# Nanobody variants against the phosphorelay protein LuxU

Target, LuxU: MKFMNRDKLEQLTREIGQDNIPTLLGIFTGELVTYQTQLSKGDLAEKMTYMKEICHALKSSAASFGAESLCEFAIDIDAQVKGGKLQEDQSKVDRMLENLSETHTCYLEFLESIK

Starting nanobody (both chains numbered sequentially): QVQLQESGGGLVQAGGSLRLSCAASGFPSDSYYDGWYRQAPGKEREFVAWIAPFGVALYADSVKGRFTISRDNAKNTVYLQMNSLKPEDTAVYYCARLLLPVGPSQLYWGQGTQVTVSS

This is the structural model for those sequences.
């Protein structure tokens, strides 16, 4: 799975107009930074609670922006939550933080290339 | 029949405050990016603010520290609190809503509300 799918970004650009893309990428990258910062705080129970919330939100935003790896991770976590199967697990938090960071890097580099 | 309807515009003296509202109706999903843009006479439309579904906000540099975007999900309404207004804030203000991840042409606009800041 890709951190950034260029074909999906081209589709989004066609749907909403090239003039609107920089600000929307700006808010998306801002979300990724905020998620990383907040997910790094608190004890494991607090981190797990926050991860559940952002994964639910990321299912749609990551899909639309073409962040496939992040979207797949978010879908898997959200499915485990709905199934009552998600246990406290620092390694899942660490994998989420890594995915957020790598996705953010890809989108920030892209945003800089189109400014 | 989706609709965005702005209100709260008007005439205000420089240094004053206004609160704009954008009421949304007819939208099939509750996962939105909501925003505000503005357009002064003879100028291109310019970005003011976005708010993400989880509350993260992005602002244009020209309004940071003076304007605050917020959302009341229960009322399906987005707000723009504008403080320390300047004559250069004079414009028609449009709310915007982006639906993700569904369908083509998912960016919606309101009709606009006039804000006039007198010196």
């Amino acid at each position: 799975m890709k951190f950034m799918n260029r074909d999906k970004l081209e589709q989004l650009t066609r749907e909403i107009g090239q003039d609107n893309i920089p600000t929307l990428l700006g808010i998306f990258t801002g979300e990724l930074v905020t998620y990383q910062t907040q997910l790094s705080k608190g004890d494991l129970a607090e981190k797990m609670t926050y991860m559940k919330e952002i994964c639910h939100a990321l299912k749609s935003s990551a899909a639309s922006f073409g962040a496939e790896s992040l979207c797949e991770f978010a879908i898997d976590i959200d499915a485990q939550v709905k199934g009552g199967k998600l246990q406290e697990d620092q390694s899942k938090v660490d994998r989420m933080l890594e995915n957020l960071s790598e996705t953010h890097t890809c989108y920030l580099e892209f945003l800089e290339s189109i400014k | 029949q989706v609709q965005l309807q702005e209100s709260g515009g008007g005439l205000v003296q420089a240094g004053g405050s206004l609160r704009l509202s954008c009421a949304a109706s007819g939208f099939p999903s509750d996962s939105y990016y909501d925003g505000w843009y503005r357009q002064a006479p003879g100028k291109e439309r310019e970005f003011v603010a976005w708010i993400a579904p989880f509350g993260v906000a992005l602002y244009a540099d020209s309004v940071k520290g003076r304007f605050t975007i917020s959302r009341d999900n229960a009322k399906n309404t987005v707000y723009l609190q504008m403080n320390s207004l300047k004559p250069e804030d004079t414009a028609v203000y449009y709310c915007a809503r982006l639906l993700l991840p569904v369908g083509p042409s998912q960016l919606y606009w309101g009709q606009g509300t006039q804000v006039t800041v007198s010196s």

All structures and outcomes here were predicted rather than measured, and real binding may differ.

Step 1. L58F changed a CDR2 leucine that lay against target helix residues G26 and I27. Predicted affinity was much lower than for the starting design, which remained the incumbent. The phenylalanine met target I27, G30 and E31, but binder Y37 and W50 lost their hydrogen bonds to target T23, and binder Y33 left target F65. The larger ring probably pushed the binder out of register with the helix.

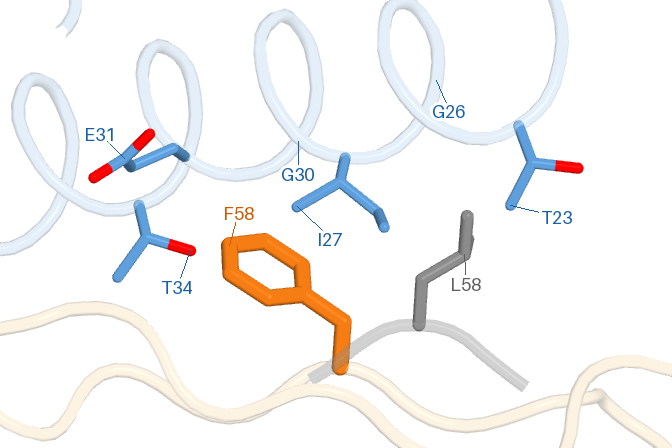
L58F near target G26, I27, G30 and E31, with the old side chain in gray, the new one in orange and target residues in blue. These views use one predicted model apiece and draw its polar contacts as dashes; the description keeps to bonds found in a majority of the models.

Step 2. Y33T replaced the CDR1 tyrosine that touched target I27, E31, S61 and F65 and hydrogen-bonded to E31. The variant came out far behind in the prediction. Threonine only grazed target I27, and binder L58 lost its hold on that residue. The short side chain apparently could neither fill the tyrosine's space nor reach the glutamate.

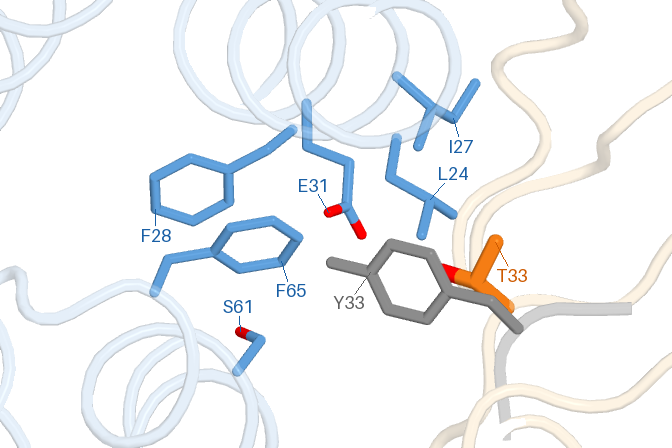
Y33T with target I27, E31, S61 and F65.

Step 3. L58N put a polar amide in place of the CDR2 leucine beside target G26 and I27. Predicted affinity was far lower. Asparagine made only faint contact with target I27 and G30, both hydrogen bonds to target T23 disappeared, and binder W50 left target L24. New contacts from binder V102 to target L12, I16 and S64 did not compensate, suggesting that this stretch of helix needed a nonpolar partner.

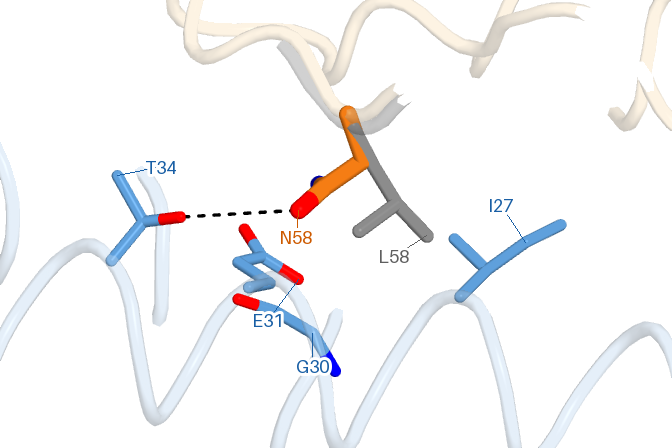
L58N with target I27, G30, E31 and T34, the old binder superimposed on the new pose.

Step 4. A57T enlarged a CDR2 alanine that only brushed target I27. This variant came out ahead in the prediction and became the incumbent. The threonine touched I27 just as lightly, so the contacts did not explain the gain. Its branched side chain may have steadied the strand between binder V56 and L58.

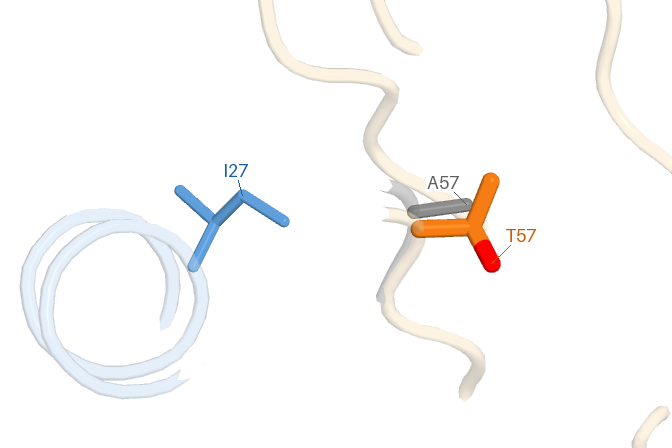
A57T beside target I27.

Step 5. S105T added a methyl group to a CDR3 serine that hydrogen-bonded to target E15 through both backbone and side chain. Predicted affinity was about the same, and serine stayed. Threonine rested on target L12 and gave up the E15 bonds, while binder P104 left E15 and binder L100 gained target S60. The gains and losses may have cancelled.

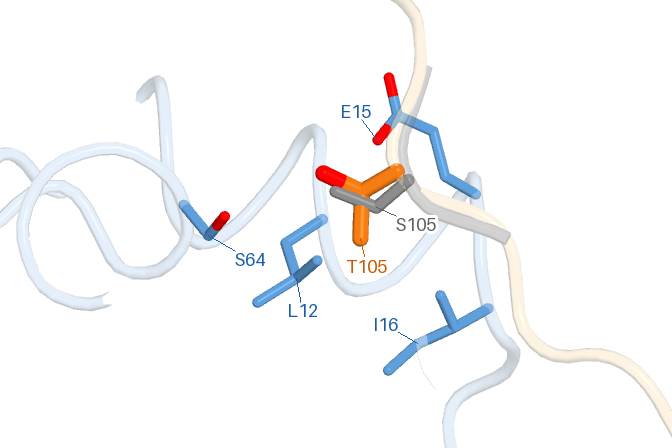
S105T with target L12, E15, I16 and S64.

Step 6. Q106V replaced a CDR3 glutamine that had no consistent contact with the target. It came out far behind the incumbent in the prediction. The variant could not be placed reliably on LuxU, leaving no contacts to interpret. One possibility was that a beta-branched residue disturbed the shape of CDR3.

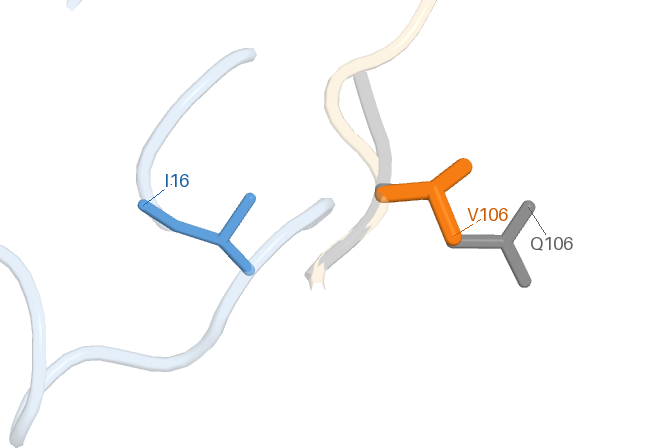
Q106V near target I16, the variant superimposed on the earlier design's pose.

Step 7. F54L exchanged the CDR2 phenylalanine lying against target E53, I54 and A57 for leucine. Predicted affinity was higher, and the substitution joined A57T in the incumbent. Leucine kept those neighbors and also reached target Y35. A smaller, branched side chain probably fitted between these helical residues better than a flat ring.

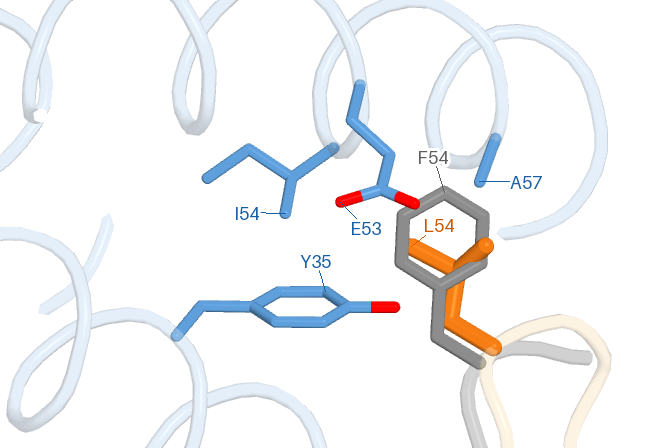
F54L with target Y35, E53, I54 and A57.

Step 8. S105A removed the hydroxyl from the CDR3 serine, whose backbone hydrogen-bonded to target E15 in the new incumbent. The two designs came out level in the prediction, so the incumbent stood. Alanine kept the backbone bond, and binder L100 gained contact with target S64. The hydroxyl appeared to be dispensable.

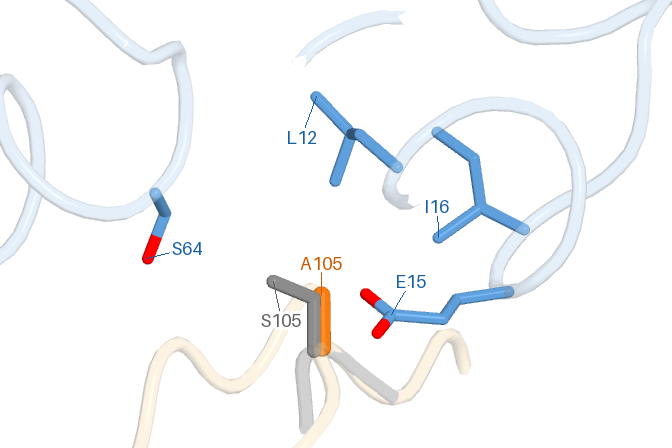
S105A with target L12, E15, I16 and S64.

Step 9. S105V placed a branched, nonpolar side chain at the same serine, with its backbone bond to target E15. Predicted affinity hardly moved, and valine was not kept. Like threonine, it leaned on target L12 and lost the E15 bond, which suggested an even trade of a polar contact for a hydrophobic one.

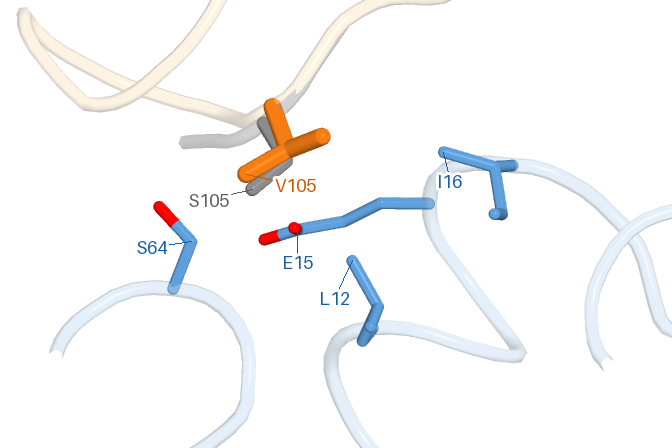
S105V with target L12, E15, I16 and S64.

Step 10. L54Y put an aromatic ring where the CDR2 leucine touched target Y35, E53, I54 and A57. The variant came out behind in the prediction, and leucine stayed. Tyrosine retained only target A57. Together with step 7, this suggested that the site accommodated rings less well than leucine, and that a hydroxyl offered no remedy.

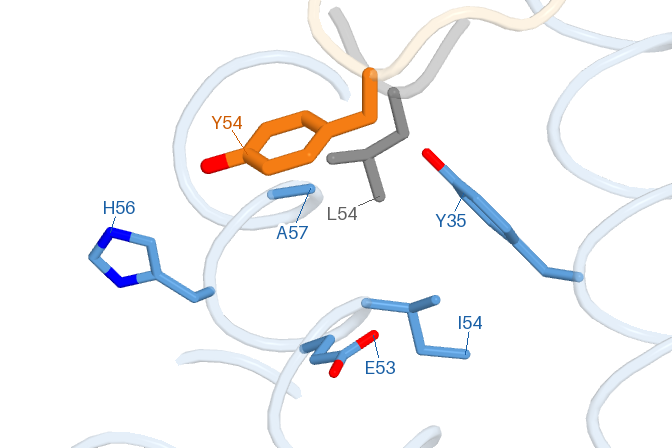
L54Y with target Y35, E53, I54, H56 and A57.

Step 11. L58V shortened the CDR2 leucine, which by then spanned target T23, G26 and I27. Predicted affinity was lower than the incumbent's. Valine reached only I27, and binder Y37 lost a hydrogen bond to target N20. Nonpolar character alone seemed insufficient, and leucine's extra length was probably needed to cover the helix.

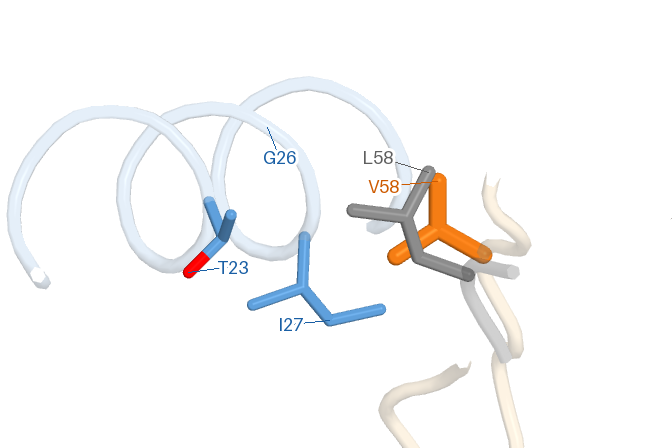
L58V with target T23, G26 and I27.

Step 12. Y33A stripped the ring from the CDR1 tyrosine, which contacted target I27, S61 and F65 and both touched and hydrogen-bonded to E31. The prediction put this variant far behind. Alanine made no lasting contact, and binder Y37 and W50 lost their bonds to target T23, with W50 also losing its packing there. As in step 2, a small residue could not stand in for tyrosine, which probably also helped seat the rest of the interface.

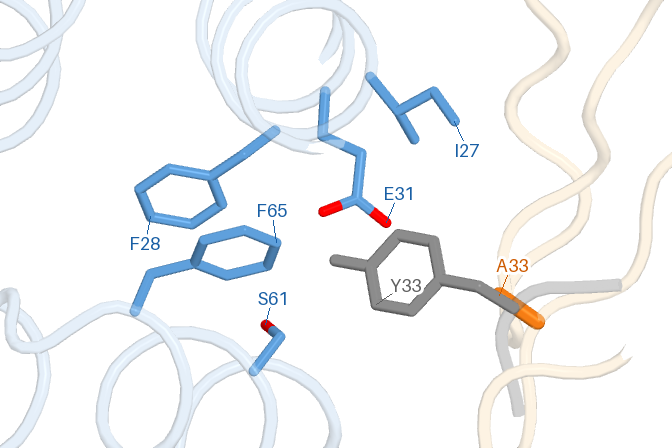
Y33A with target I27, F28, E31, S61 and F65.

Step 13. P53L replaced a CDR2 proline in glancing contact with target E31. Predicted affinity was essentially unchanged, and proline was retained. Leucine found no stable partner, although binder V56 gained contact with target G30, and binder L100 and S105 formed hydrogen bonds to target S60 and S64, respectively. The side chain at this position seemed to contribute little directly.

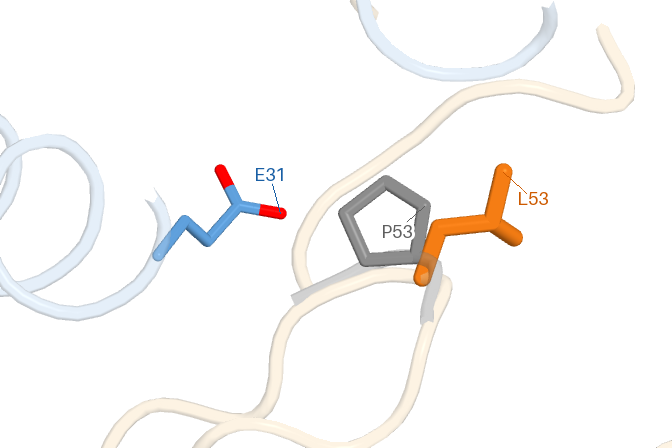
P53L beside target E31.

Step 14. P101S changed a CDR3 proline that lightly touched target S60 and S64. The variant came out ahead in the prediction and became the incumbent, carrying A57T and F54L with it. The serine's backbone hydrogen-bonded to target S64. In addition, binder V102 met target A63, the binder G103 backbone bonded to target K8, and binder Y33 reached target L24. Proline restricts the backbone and lacks an amide hydrogen, so its removal probably let the loop settle closer.

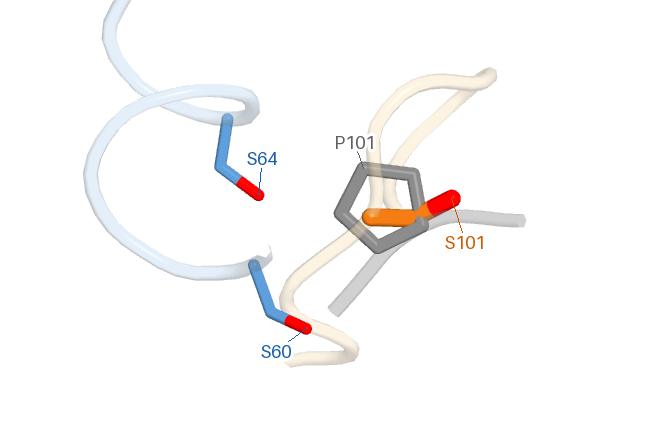
P101S with target S60 and S64.

Step 15. S101T added a branch to the new serine, whose backbone bonded to target S64. It finished level with the incumbent in the prediction and was not adopted. Threonine made a backbone-to-backbone bond with S64, while binder L98 and L100 gained target I16 and S64, respectively. The position appeared to act mainly through its backbone.

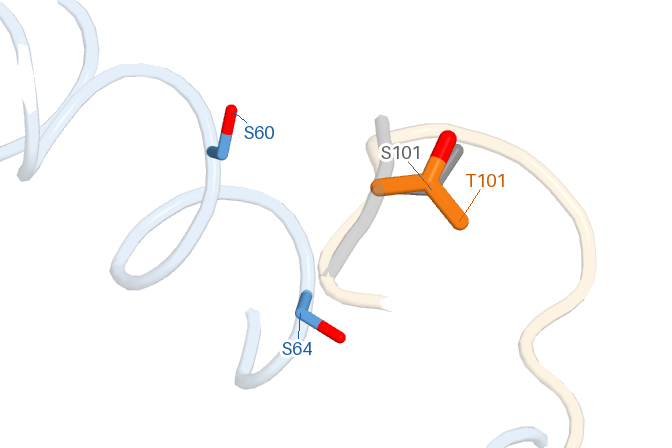
S101T with target S60 and S64.

Step 16. V56T introduced a hydroxyl at the CDR2 valine that sat against target I27, E31 and T34. Predicted affinity was similar, and valine stayed. Threonine touched target I27, G30 and E31 and hydrogen-bonded to T34. The two side chains have nearly the same shape, and the new bond may only have repaid the cost of taking the hydroxyl out of water.

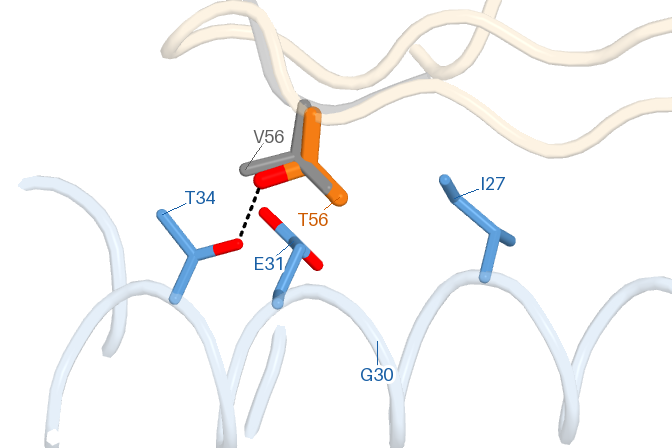
V56T with target I27, G30, E31 and T34.

Step 17. S105A was tried again, now alongside P101S, at the serine whose backbone still bonded to target E15. The prediction showed no clear difference, and the incumbent remained. Alanine kept that bond and also rested against E15. Binder L100 gained contact with target S64 as binder S101 lost its bond there. The hydroxyl again seemed unnecessary.

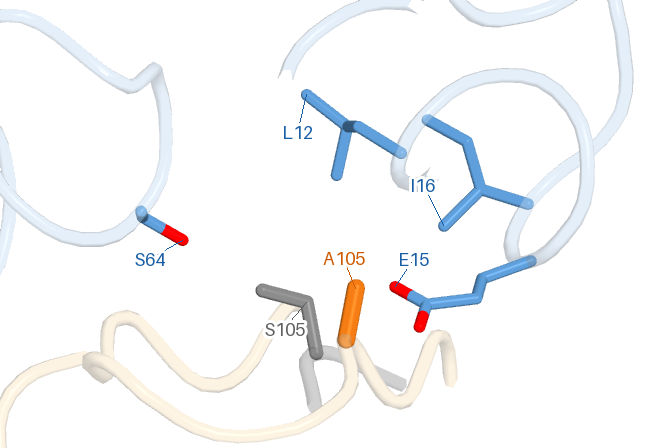
S105A with target L12, E15, I16 and S64.

Step 18. S101Q put a longer polar side chain at the CDR3 serine whose backbone bonded to target S64. Predicted affinity held steady, and serine was kept. Glutamine also engaged S64 through backbone hydrogen bonding. The similar results for serine, threonine and glutamine supported the inference that step 14 owed its gain to the loss of proline.

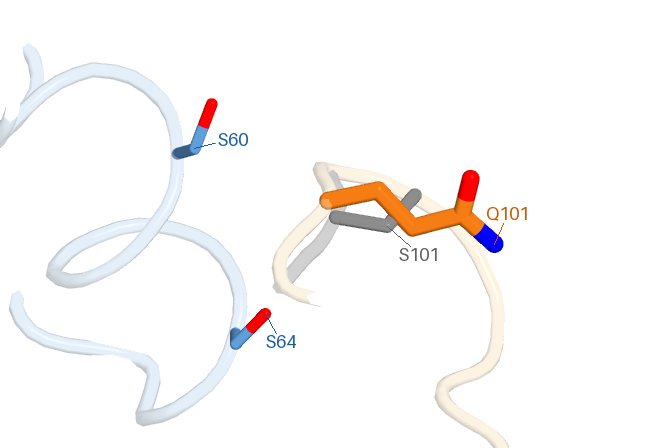
S101Q with target S60 and S64.

Step 19. L107I swapped the CDR3 leucine touching target I16 and N20 for its isomer. The variant came out about even in the prediction and was not carried forward. Isoleucine kept the same partners, so either shape seemed to suit this patch. Binder S101 lost its bond to target S64 and binder V102 left target A63, suggesting that neither contact was essential.

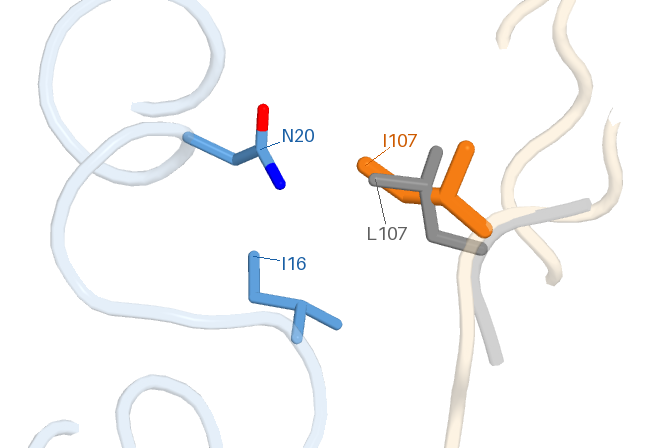
L107I with target I16 and N20.

The best design overall was the incumbent from step 14, with A57T, F54L and P101S. Its predicted affinity was much higher than that of the starting design, and its interface was modelled with confidence.

Final nanobody: QVQLQESGGGLVQAGGSLRLSCAASGFPSDSYYDGWYRQAPGKEREFVAWIAPLGVTLYADSVKGRFTISRDNAKNTVYLQMNSLKPEDTAVYYCARLLLSVGPSQLYWGQGTQVTVSS

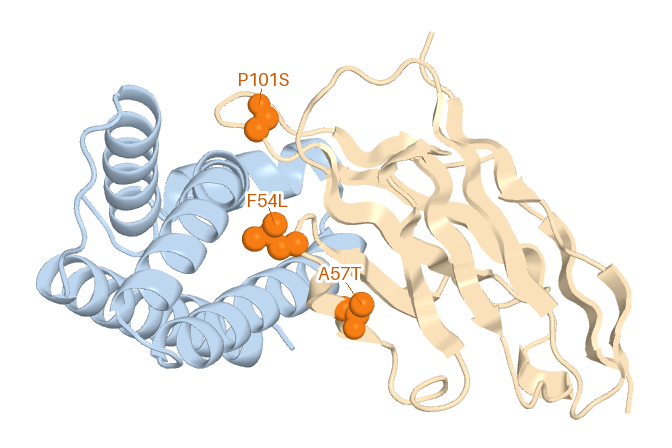
The whole final complex, with LuxU in pale blue, the nanobody in pale orange and the side chains that differ from the start as orange spheres.

Taken together, the predictions favored a binder that covered the LuxU helix from T23 to T34 with closely fitted side chains. Binder position 33 did best as tyrosine, with its ring among target L24, I27 and F65 and a hydrogen bond to E31. Binder position 58 favored leucine over target G26 and I27, and position 54 favored leucine against target Y35, E53, I54 and A57. Binder Y37 and W50 were never varied, but their hydrogen bonds to target T23 vanished in several of the poorest variants. Threonine was preferred to alanine at binder position 57, for no reason visible in the contacts.

In CDR3, the predictions favored a non-proline residue at position 101, with its backbone near target S64. They tolerated several small residues at binder position 105, leucine or isoleucine at 107 and, in CDR2, valine or threonine at 56. The binder substitutions they argued against were small residues at 33, aromatic rings at 54, bulkier, shorter or polar residues at 58, and valine at 106, even though the glutamine there had no regular partner on the target.